Mutations at the interface of a minibinder and a sulfotransferase

The target is a sulfotransferase family protein from the Rhizobium/Agrobacterium group.

Target sequence: MLRRWDSAITSKGGTMTVVAPNFVFVHVPKSAGRSITRVLGGETQGVPTHTPYTKLANFGIDKRFSFGFVRNPWDRMVSLYSFLCQKRLQAYECPDYQQYIRDIGFKAWLLEDEYYSRHDEHWPDEALPPLQRRSQLFWLSGCDFIGKIENINSDFRHIRKRIGLKPTLMERLRLTSPVPKKNSSKRGNYTRYFDEETRAFVEAHFQEEIRVFNYTFGS

Starting binder sequence: MRYRVFDLGDGEKVIVPADTPYSGEAVRDPFGDIVPVRSFVKEIDLSDEEYEEYKRERREYLERRRRR

Computed backbone of the complex, before any changes:
């Protein structure tokens, strides 16, 4: 059975590793990919979605200015769970898995399930932990610049200057921000999903990015 | 010349000539596409060169969305 799920995933999310002669955007799952790719130029050049920094040399693009975005890891886990539960993903994900994670709920999914992305198939020799225990630094370590989603407009202005991307006419007229926000989130504040055990689980498994980027629960 | 700015939702806006027909629900964008409108934002003056610049930027944006 042939799988072409990479194209179906990109067609639904519109996110990819974006490559240009002078930069590469390293896209961590659930860390602002769609918002950023909408405002970037560039191509994919056959580079798989979610290619980590350490694999950029395999494609001859490791000497370019590399950047990506990190997200509050508690918020990111809720975003991933919610994304996997979306009914629009039934053609993308196995419907039995979606029903399973809805049935067990966020806490059991976070603490006990071991979710692996189909994109992990590109790195079969890696001993990768499941996404519930995989630091965003797996993708981002080594990048020239790592922005925070929570500061996305400020950090993107810095990136834009580094890559020579000019602001749009609308931005110069102050009609839009550098990275326009999507306004359709309905899941509410992510802290509602957590108790002490789940909060501590994320803190323990993502401690380096929490420390490096000064994240706190609730931020 | 005079142009109107409309908010489309999800952080997206569109700029069309001020005389573009508008029913309160949608407008025709510069490339002929009918786009739903959330609200009118304001009217502005743009030079011909500025509006051509905007049209190039919107075309590129729409192409990026379709490919991604």
């Amino acid at each position: 059975m042939l799988r072409r799920w990479d194209s179906a995933i990109t067609s639904k999310g519109g996110t990819m590793t974006v490559v240009a002669p002078n930069f590469v955007f390293v896209h961590v799952p659930k860390s602002a990919g769609r918002s950023i790719t909408r405002v970037l130029g560039g191509e994919t050049q056959g580079v798989p979605t979610h290619t980590p920094y350490t694999k950029l040399a395999n494609f001859g693009i490791d000497k370019r200015f590399s950047f990506g975005f990190v997200r509050n890891p508690w918020d990111r886990m809720v975003s991933l769970y919610s994304f996997l539960c979306q009914k629009r993903l039934q053609a993308y994900e196995c419907p039995d898995y979606q029903q399973y994670i809805r049935d067990i709920g966020f806490k059991a999914w976070l603490l006990e399930d071991e979710y692996y992305s189909r994109h992990d198939e590109h790195w079969p020799d890696e001993a990768l932990p499941p996404l519930q225990r995989r630091s965003q630094l797996f993708w981002l370590s080594g990048c020239d610049f790592i922005g925070k989603i929570e500061n996305i407009n400020s950090d993107f202005r810095h990136i834009r200057k580094r890559i020579g991307l000019k602001p749009t006419l609308m931005e110069r007229l102050r009609l839009t921000s550098p990275v326009p926000k999507k306004n359709s989130s309905k899941r509410g504040n992510y802290t509602r999903y957590f108790d002490e055990e789940t909060r501590a689980f994320v803190e323990a498994h993502f401690q380096e990015e929490i420390r490096v980027f000064n994240y706190t629960f609730g931020s | 010349m005079r142009y109107r700015v409309f908010d489309l939702g999800d952080g997206e806006k569109v700029i069309v000539p001020a005389d573009t027909p508008y029913s309160g629900e949608a407008v025709r964008d510069p490339f002929g596409d009918i786009v739903p409108v959330r609200s009118f934002v304001k009217e502005i003056d743009l030079s011909d060169e500025e509006y051509e610049e905007y049209k190039r930027e919107r075309r590129e944006y729409l192409e990026r969305r379709r490919r991604r």

All structures and binding outcomes described here come from computation, not from experiment.

1. The first variant carries E57D, in the binder's helix, and the modelled interface improves. Like the glutamate before it, Asp57 rests against target Thr168 and hydrogen-bonds to the backbone of Leu169. Binder Glu53 now also meets that leucine, so the shorter side chain may let the helix settle closer while keeping the bond. The mutation is carried forward.

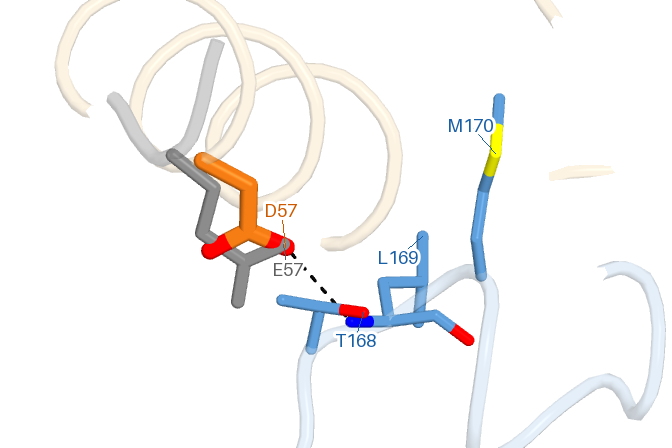
E57D is shown with the old side chain in gray, the new one in orange, and target Thr168, Leu169 and Met170 in blue. The close-ups each come from a single predicted structure, whose polar contacts are dashed; a bond that most other predictions lack is treated as absent in the text.

2. With E53Y, one helical turn away, the modelled interface deteriorates sharply. In the best design so far, Glu53 lies against target Leu169 and forms a salt bridge with Arg172. The variant cannot be placed reliably on the target, plausibly because tyrosine removes the negative charge and adds a bulky ring. Glu53 stays.

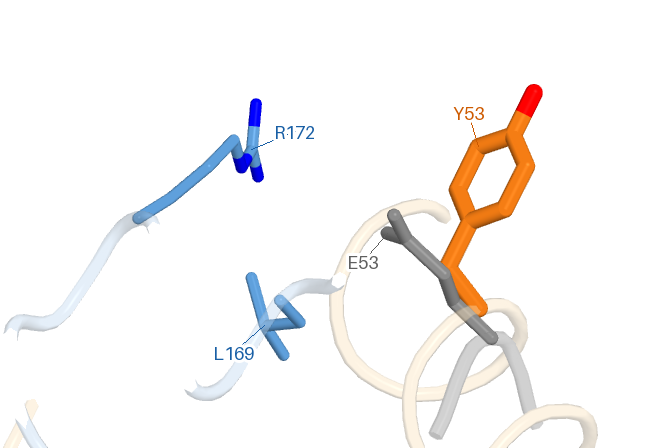
E53Y is shown beside target Leu169 and Arg172.

3. Pairing E12D in the second strand with R65I in the helix improves the modelled interface. Glu12 only grazes target Arg38, and Asp12 has no consistent partner, while position 65 lies against Arg38 before and after. Isoleucine may help by preserving that contact without setting one positive charge beside another, but neither mutation is tested alone. Both are kept.

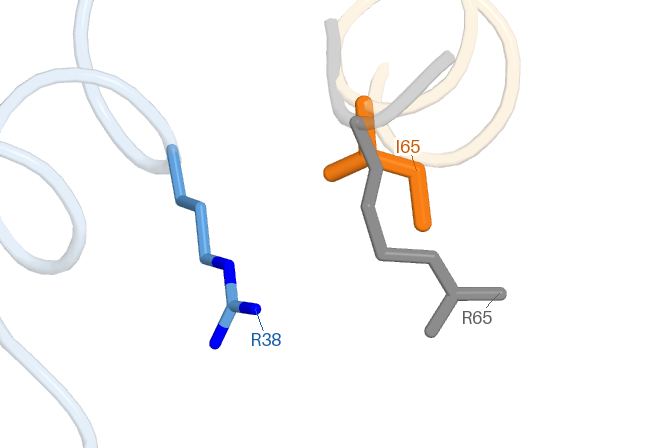
R65I is shown next to target Arg38.

4. When K13A is made in the second strand, the modelled interface deteriorates. Lys13 lies along target Met170 and hydrogen-bonds to the backbone of Leu175, whereas alanine cannot make that bond and hardly reaches the methionine. Binder Asp10, Glu50 and Arg68 also lose contacts with target Lys182, Leu169 and Gly41, respectively, which suggests an uncompensated shift in the fit. The variant is set aside.

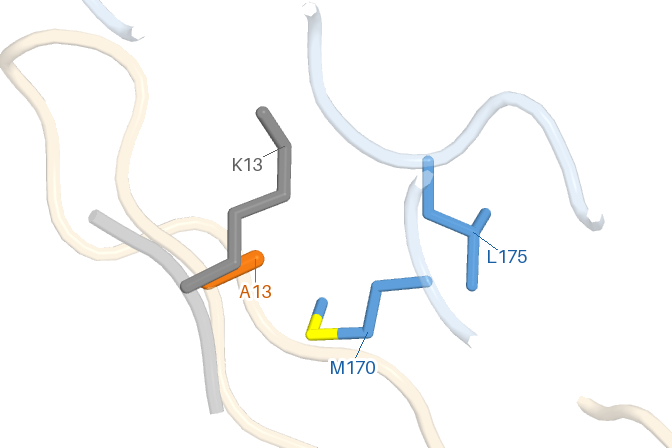
K13A is shown with target Met170 and Leu175.

5. This variant combines K13A with E50Q in the helix and R68S at the C-terminus, and the modelled interface deteriorates. Ala13 and Gln50 make only faint contacts. Arg68 hydrogen-bonds to the target backbone at Thr37, Leu40, Gly41 and Gly42, whereas the short serine bonds to Arg38 instead. The binder's loop residues Asp10 and Gly11 gain backbone bonds to target Lys181, Thr176 and Ser177, but these apparently do not cover the losses. None of the mutations is kept.

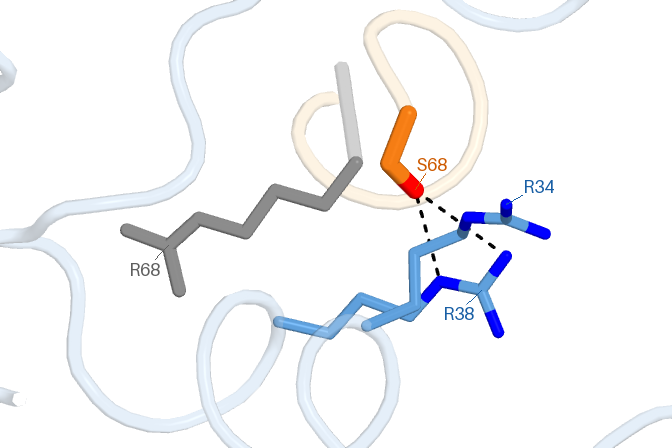
R68S is shown near target Arg34 and Arg38, with the old binder laid onto the new pose.

6. The modelled interface also deteriorates with just K13A and R68S, so the previous setback does not require E50Q. Again the backbone bonds made by the Lys13 and Arg68 side chains disappear, as does the bond from binder Arg64 to target Leu40, while the binder's loop pairs with target Lys181 and Ser177. Variant 3 remains the best design so far.

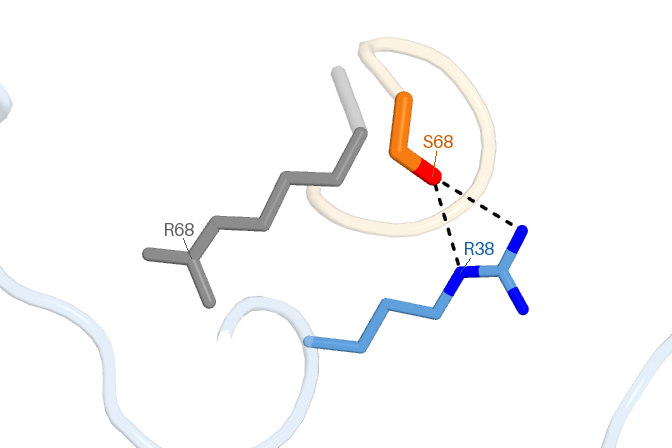
R68S is shown beside target Arg38, with the old binder superimposed on the new pose.

7. Together, V5A in the first strand, I15M in the second and E50Q leave the modelled interface about the same. The contacts of these positions with target Leu175, Met170 and Leu169, respectively, all become marginal, but binder Ile44 settles against target Leu173. Nonpolar contact seems to be redistributed with little net effect, and the variant is not adopted.

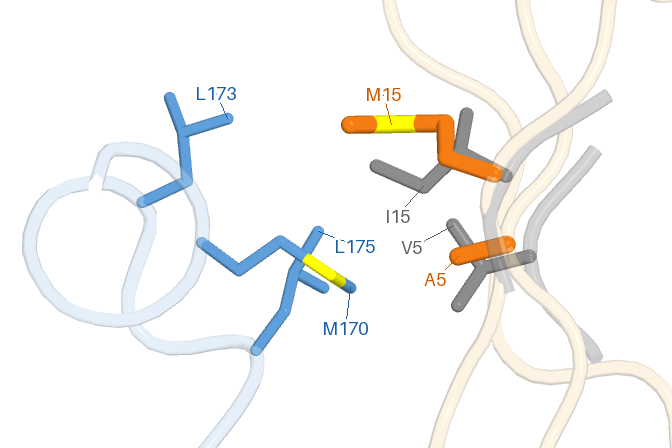
I15M and V5A are shown with target Met170, Leu173 and Leu175.

8. Under the helix mutations E53I, Y61E and R64H, the modelled interface deteriorates greatly. No dependable arrangement of the complex emerges, so only the old contacts offer clues. Isoleucine cannot reproduce the salt bridge from Glu53 to target Arg172, and histidine lacks the reach with which Arg64 bonds to the target backbone at Arg38 and Leu40. Tyr61, which brushes Arg38, is replaced too, and the blame cannot be apportioned. All three are discarded.

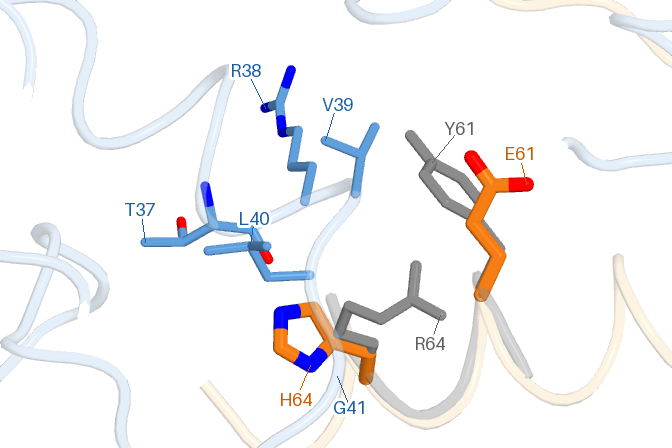
R64H and Y61E are shown along target Thr37 to Gly41, with the variant laid onto the earlier design's pose.

9. Next come I44L in the fifth strand and Y61H in the helix, and the modelled interface deteriorates. Both positions make only light contact before and after, 44 with target Leu173 and Leu175 and 61 with Arg38. The cost may be indirect, since binder Arg64 and Arg68 lose bonds to target Leu40 and Gly41, and binder Asp10 leaves target Lys182. Neither mutation is retained.

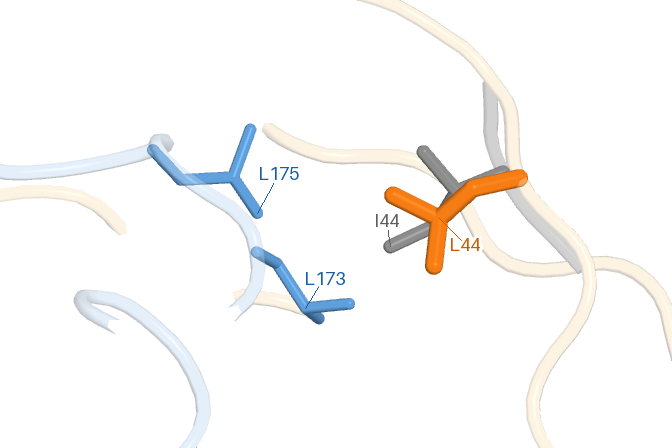
I44L is shown near target Leu173 and Leu175.

10. The modelled interface is essentially unchanged by K42A, in the fifth strand, together with the reversion D57E. Alanine gives up the contact of Lys42 with target Leu175. Glu57 keeps the bond to the backbone of target Leu169, although binder Glu53 slips off that leucine. Given variant 1, a setback might be expected, and the contacts do not explain its absence; the advantage of aspartate may depend on context. Lys42 and Asp57 stay.

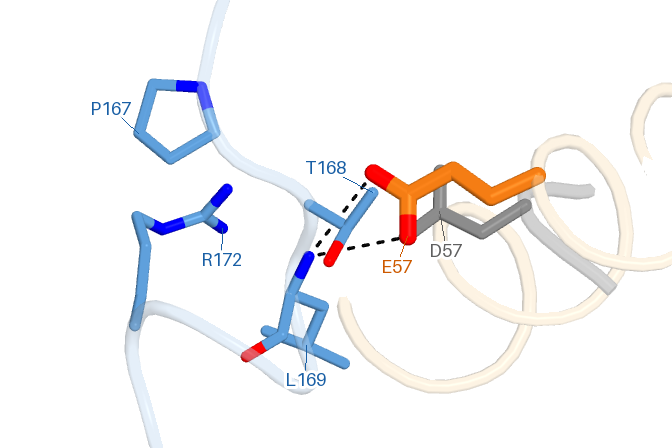
D57E is shown with target Pro167, Thr168, Leu169 and Arg172.

11. With K13T alone, the modelled interface deteriorates severely. Threonine still sits against target Met170, but the bond to the Leu175 backbone is gone, presumably because its hydroxyl cannot reach as far as the lysine amine. Why it fares so much worse than alanine is not evident from the contacts. The mutation is dropped.

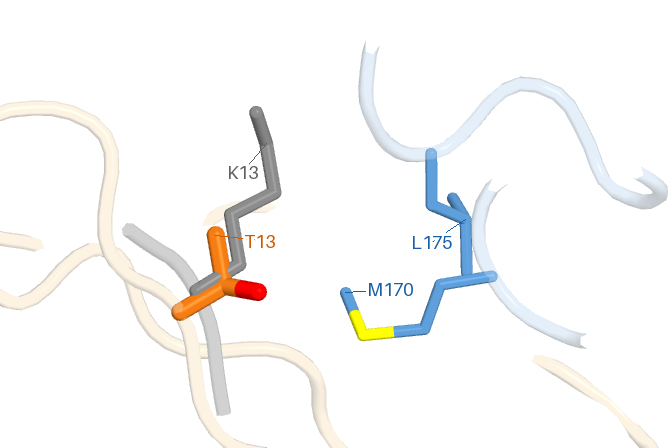
K13T is shown beside target Met170 and Leu175.

12. Introducing R64Q and R68H at the binder's C-terminal end makes the modelled interface deteriorate. Both arginines donate hydrogen bonds to the target backbone between Thr37 and Gly42. Gln64 merely skims target Arg38 and Gly41, and His68 skims Arg34 and Thr37. Polarity alone seems a poor substitute for the length and multiple donors of arginine, and both arginines remain.

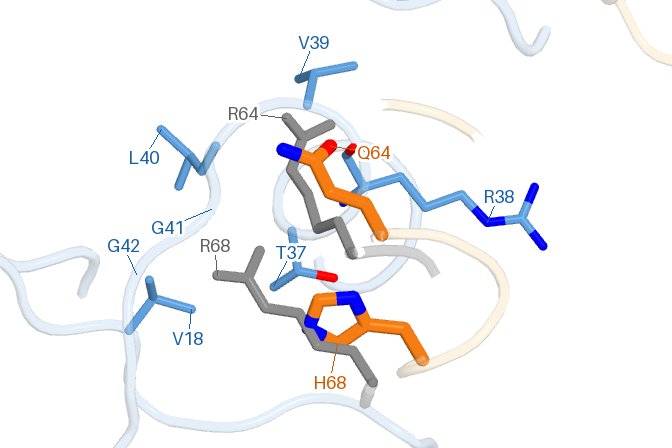
R68H and R64Q are shown with target Val18 and Thr37 to Gly42.

13. For G11V in the loop, I15E in the second strand and R68L at the terminus, the modelled interface deteriorates drastically. The binder's placement is too uncertain to read new contacts. Valine could restrict a loop that runs close to target Thr176, Pro180 and Lys181; glutamate puts a charge where Ile15 meets the nonpolar target Met170; and leucine has no side-chain donors to replace those of Arg68. Any of these could contribute, and none is kept.

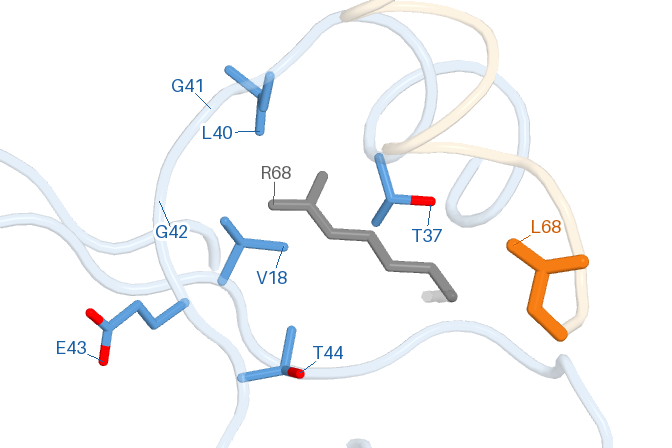
R68L is shown near target Val18, Thr37 and Leu40 to Thr44, with the variant superimposed on the earlier design's pose.

14. The modelled interface deteriorates when L46I, in the fifth strand, joins R64K and R68E. Position 46 stays at the fringe of target Leu169 and Leu173. Lys64 keeps the backbone bond to target Leu40 but loses the one to Arg38, and Glu68 trades its predecessor's backbone bonds for salt bridges with target Arg34 and Arg38. Complementary charge apparently does not repay what is lost in this combination, so the variant is set aside.

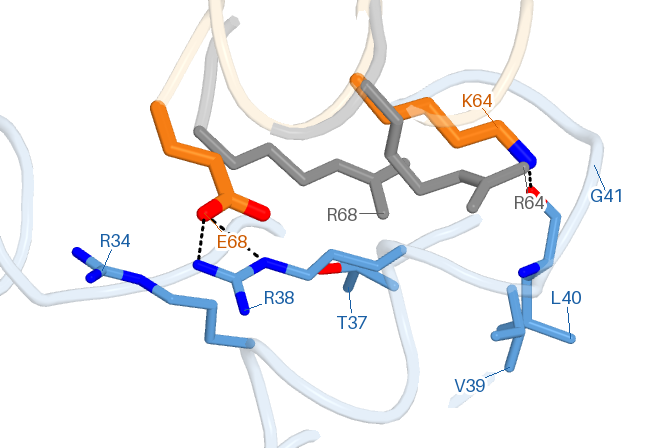
R68E and R64K are shown with target Arg34 and Thr37 to Gly41, with the old binder laid onto the new pose.

15. The charge reversal K42E makes no appreciable difference to the modelled interface. Glutamate lies against target Leu175 just as lysine does, suggesting that the contact uses the hydrocarbon portion of the side chain and is indifferent to its charge. Variant 3 is still the best design so far.

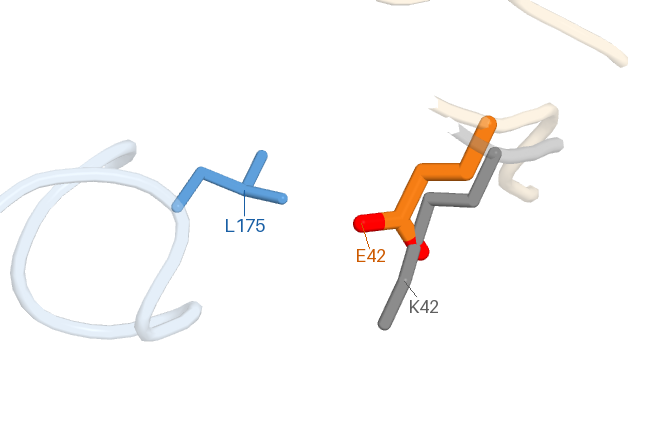
K42E is shown next to target Leu175.

16. When K13A, I15M and E50Q are combined, the modelled interface improves. Position 13 loses its bond to target Leu175 and Gln50 only brushes Leu169, but Met15 holds the contact with target Met170. Binder Asp10 and Gly11 form backbone-to-backbone bonds with target Lys181 and Ser177. These bonds also appear in variants 5 and 6, but here Arg68 is present and loses only its bond to target Gly41. The small alanine may allow a loop pairing that pays off when the other anchors hold. Each mutation has appeared earlier without a gain, so the credit belongs to the combination, which is kept.

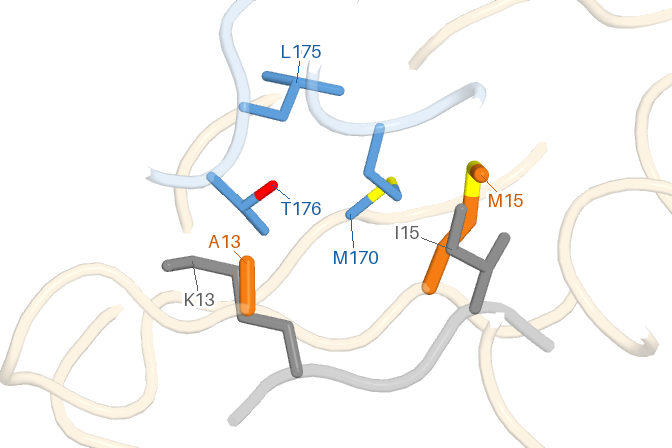
K13A and I15M are shown with target Met170, Leu175 and Thr176.

Variant 16 is the best design overall, carrying E12D, K13A, I15M, E50Q, E57D and R65I. Its interface is confidently predicted and, in the model, far better than that of the starting design.

Final binder sequence: MRYRVFDLGDGDAVMVPADTPYSGEAVRDPFGDIVPVRSFVKEIDLSDEQYEEYKRDRREYLERIRRR

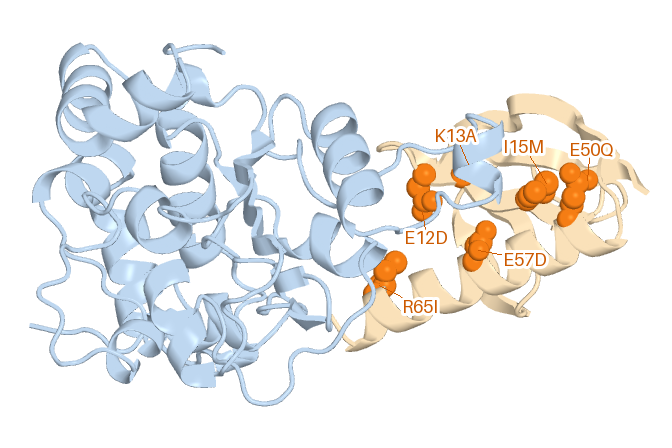
The final complex is shown with the target in pale blue, the binder in pale orange, and side chains that differ from the start as orange spheres.

The predictions favor a binder that hydrogen-bonds to this target's exposed backbone and covers its nonpolar side chains. Arginines at binder positions 64 and 68 reach the target backbone between Thr37 and Gly42, supported by the uncharged Tyr61 and Ile65 against target Arg38. Acidic residues suit the earlier part of the helix, where Glu53 pairs with target Arg172 and position 57, perhaps best as aspartate, bonds to the backbone of Leu169. Binder Val5, Met15 and Tyr54 supply nonpolar surface for target Leu175 and Met170, while Asp10 and Gly11 pair with the target backbone and Asp12 rests on target Pro180.

Binder position 42 tolerates either charge. The predictions disfavor shortening Lys13 on its own, although alanine works alongside Met15 and Gln50. They also go against every variant that replaces Glu53, Tyr61, Arg64 or Arg68, and the one that alters Gly11 and puts a charge at position 15, though of these positions only 53 is tested singly.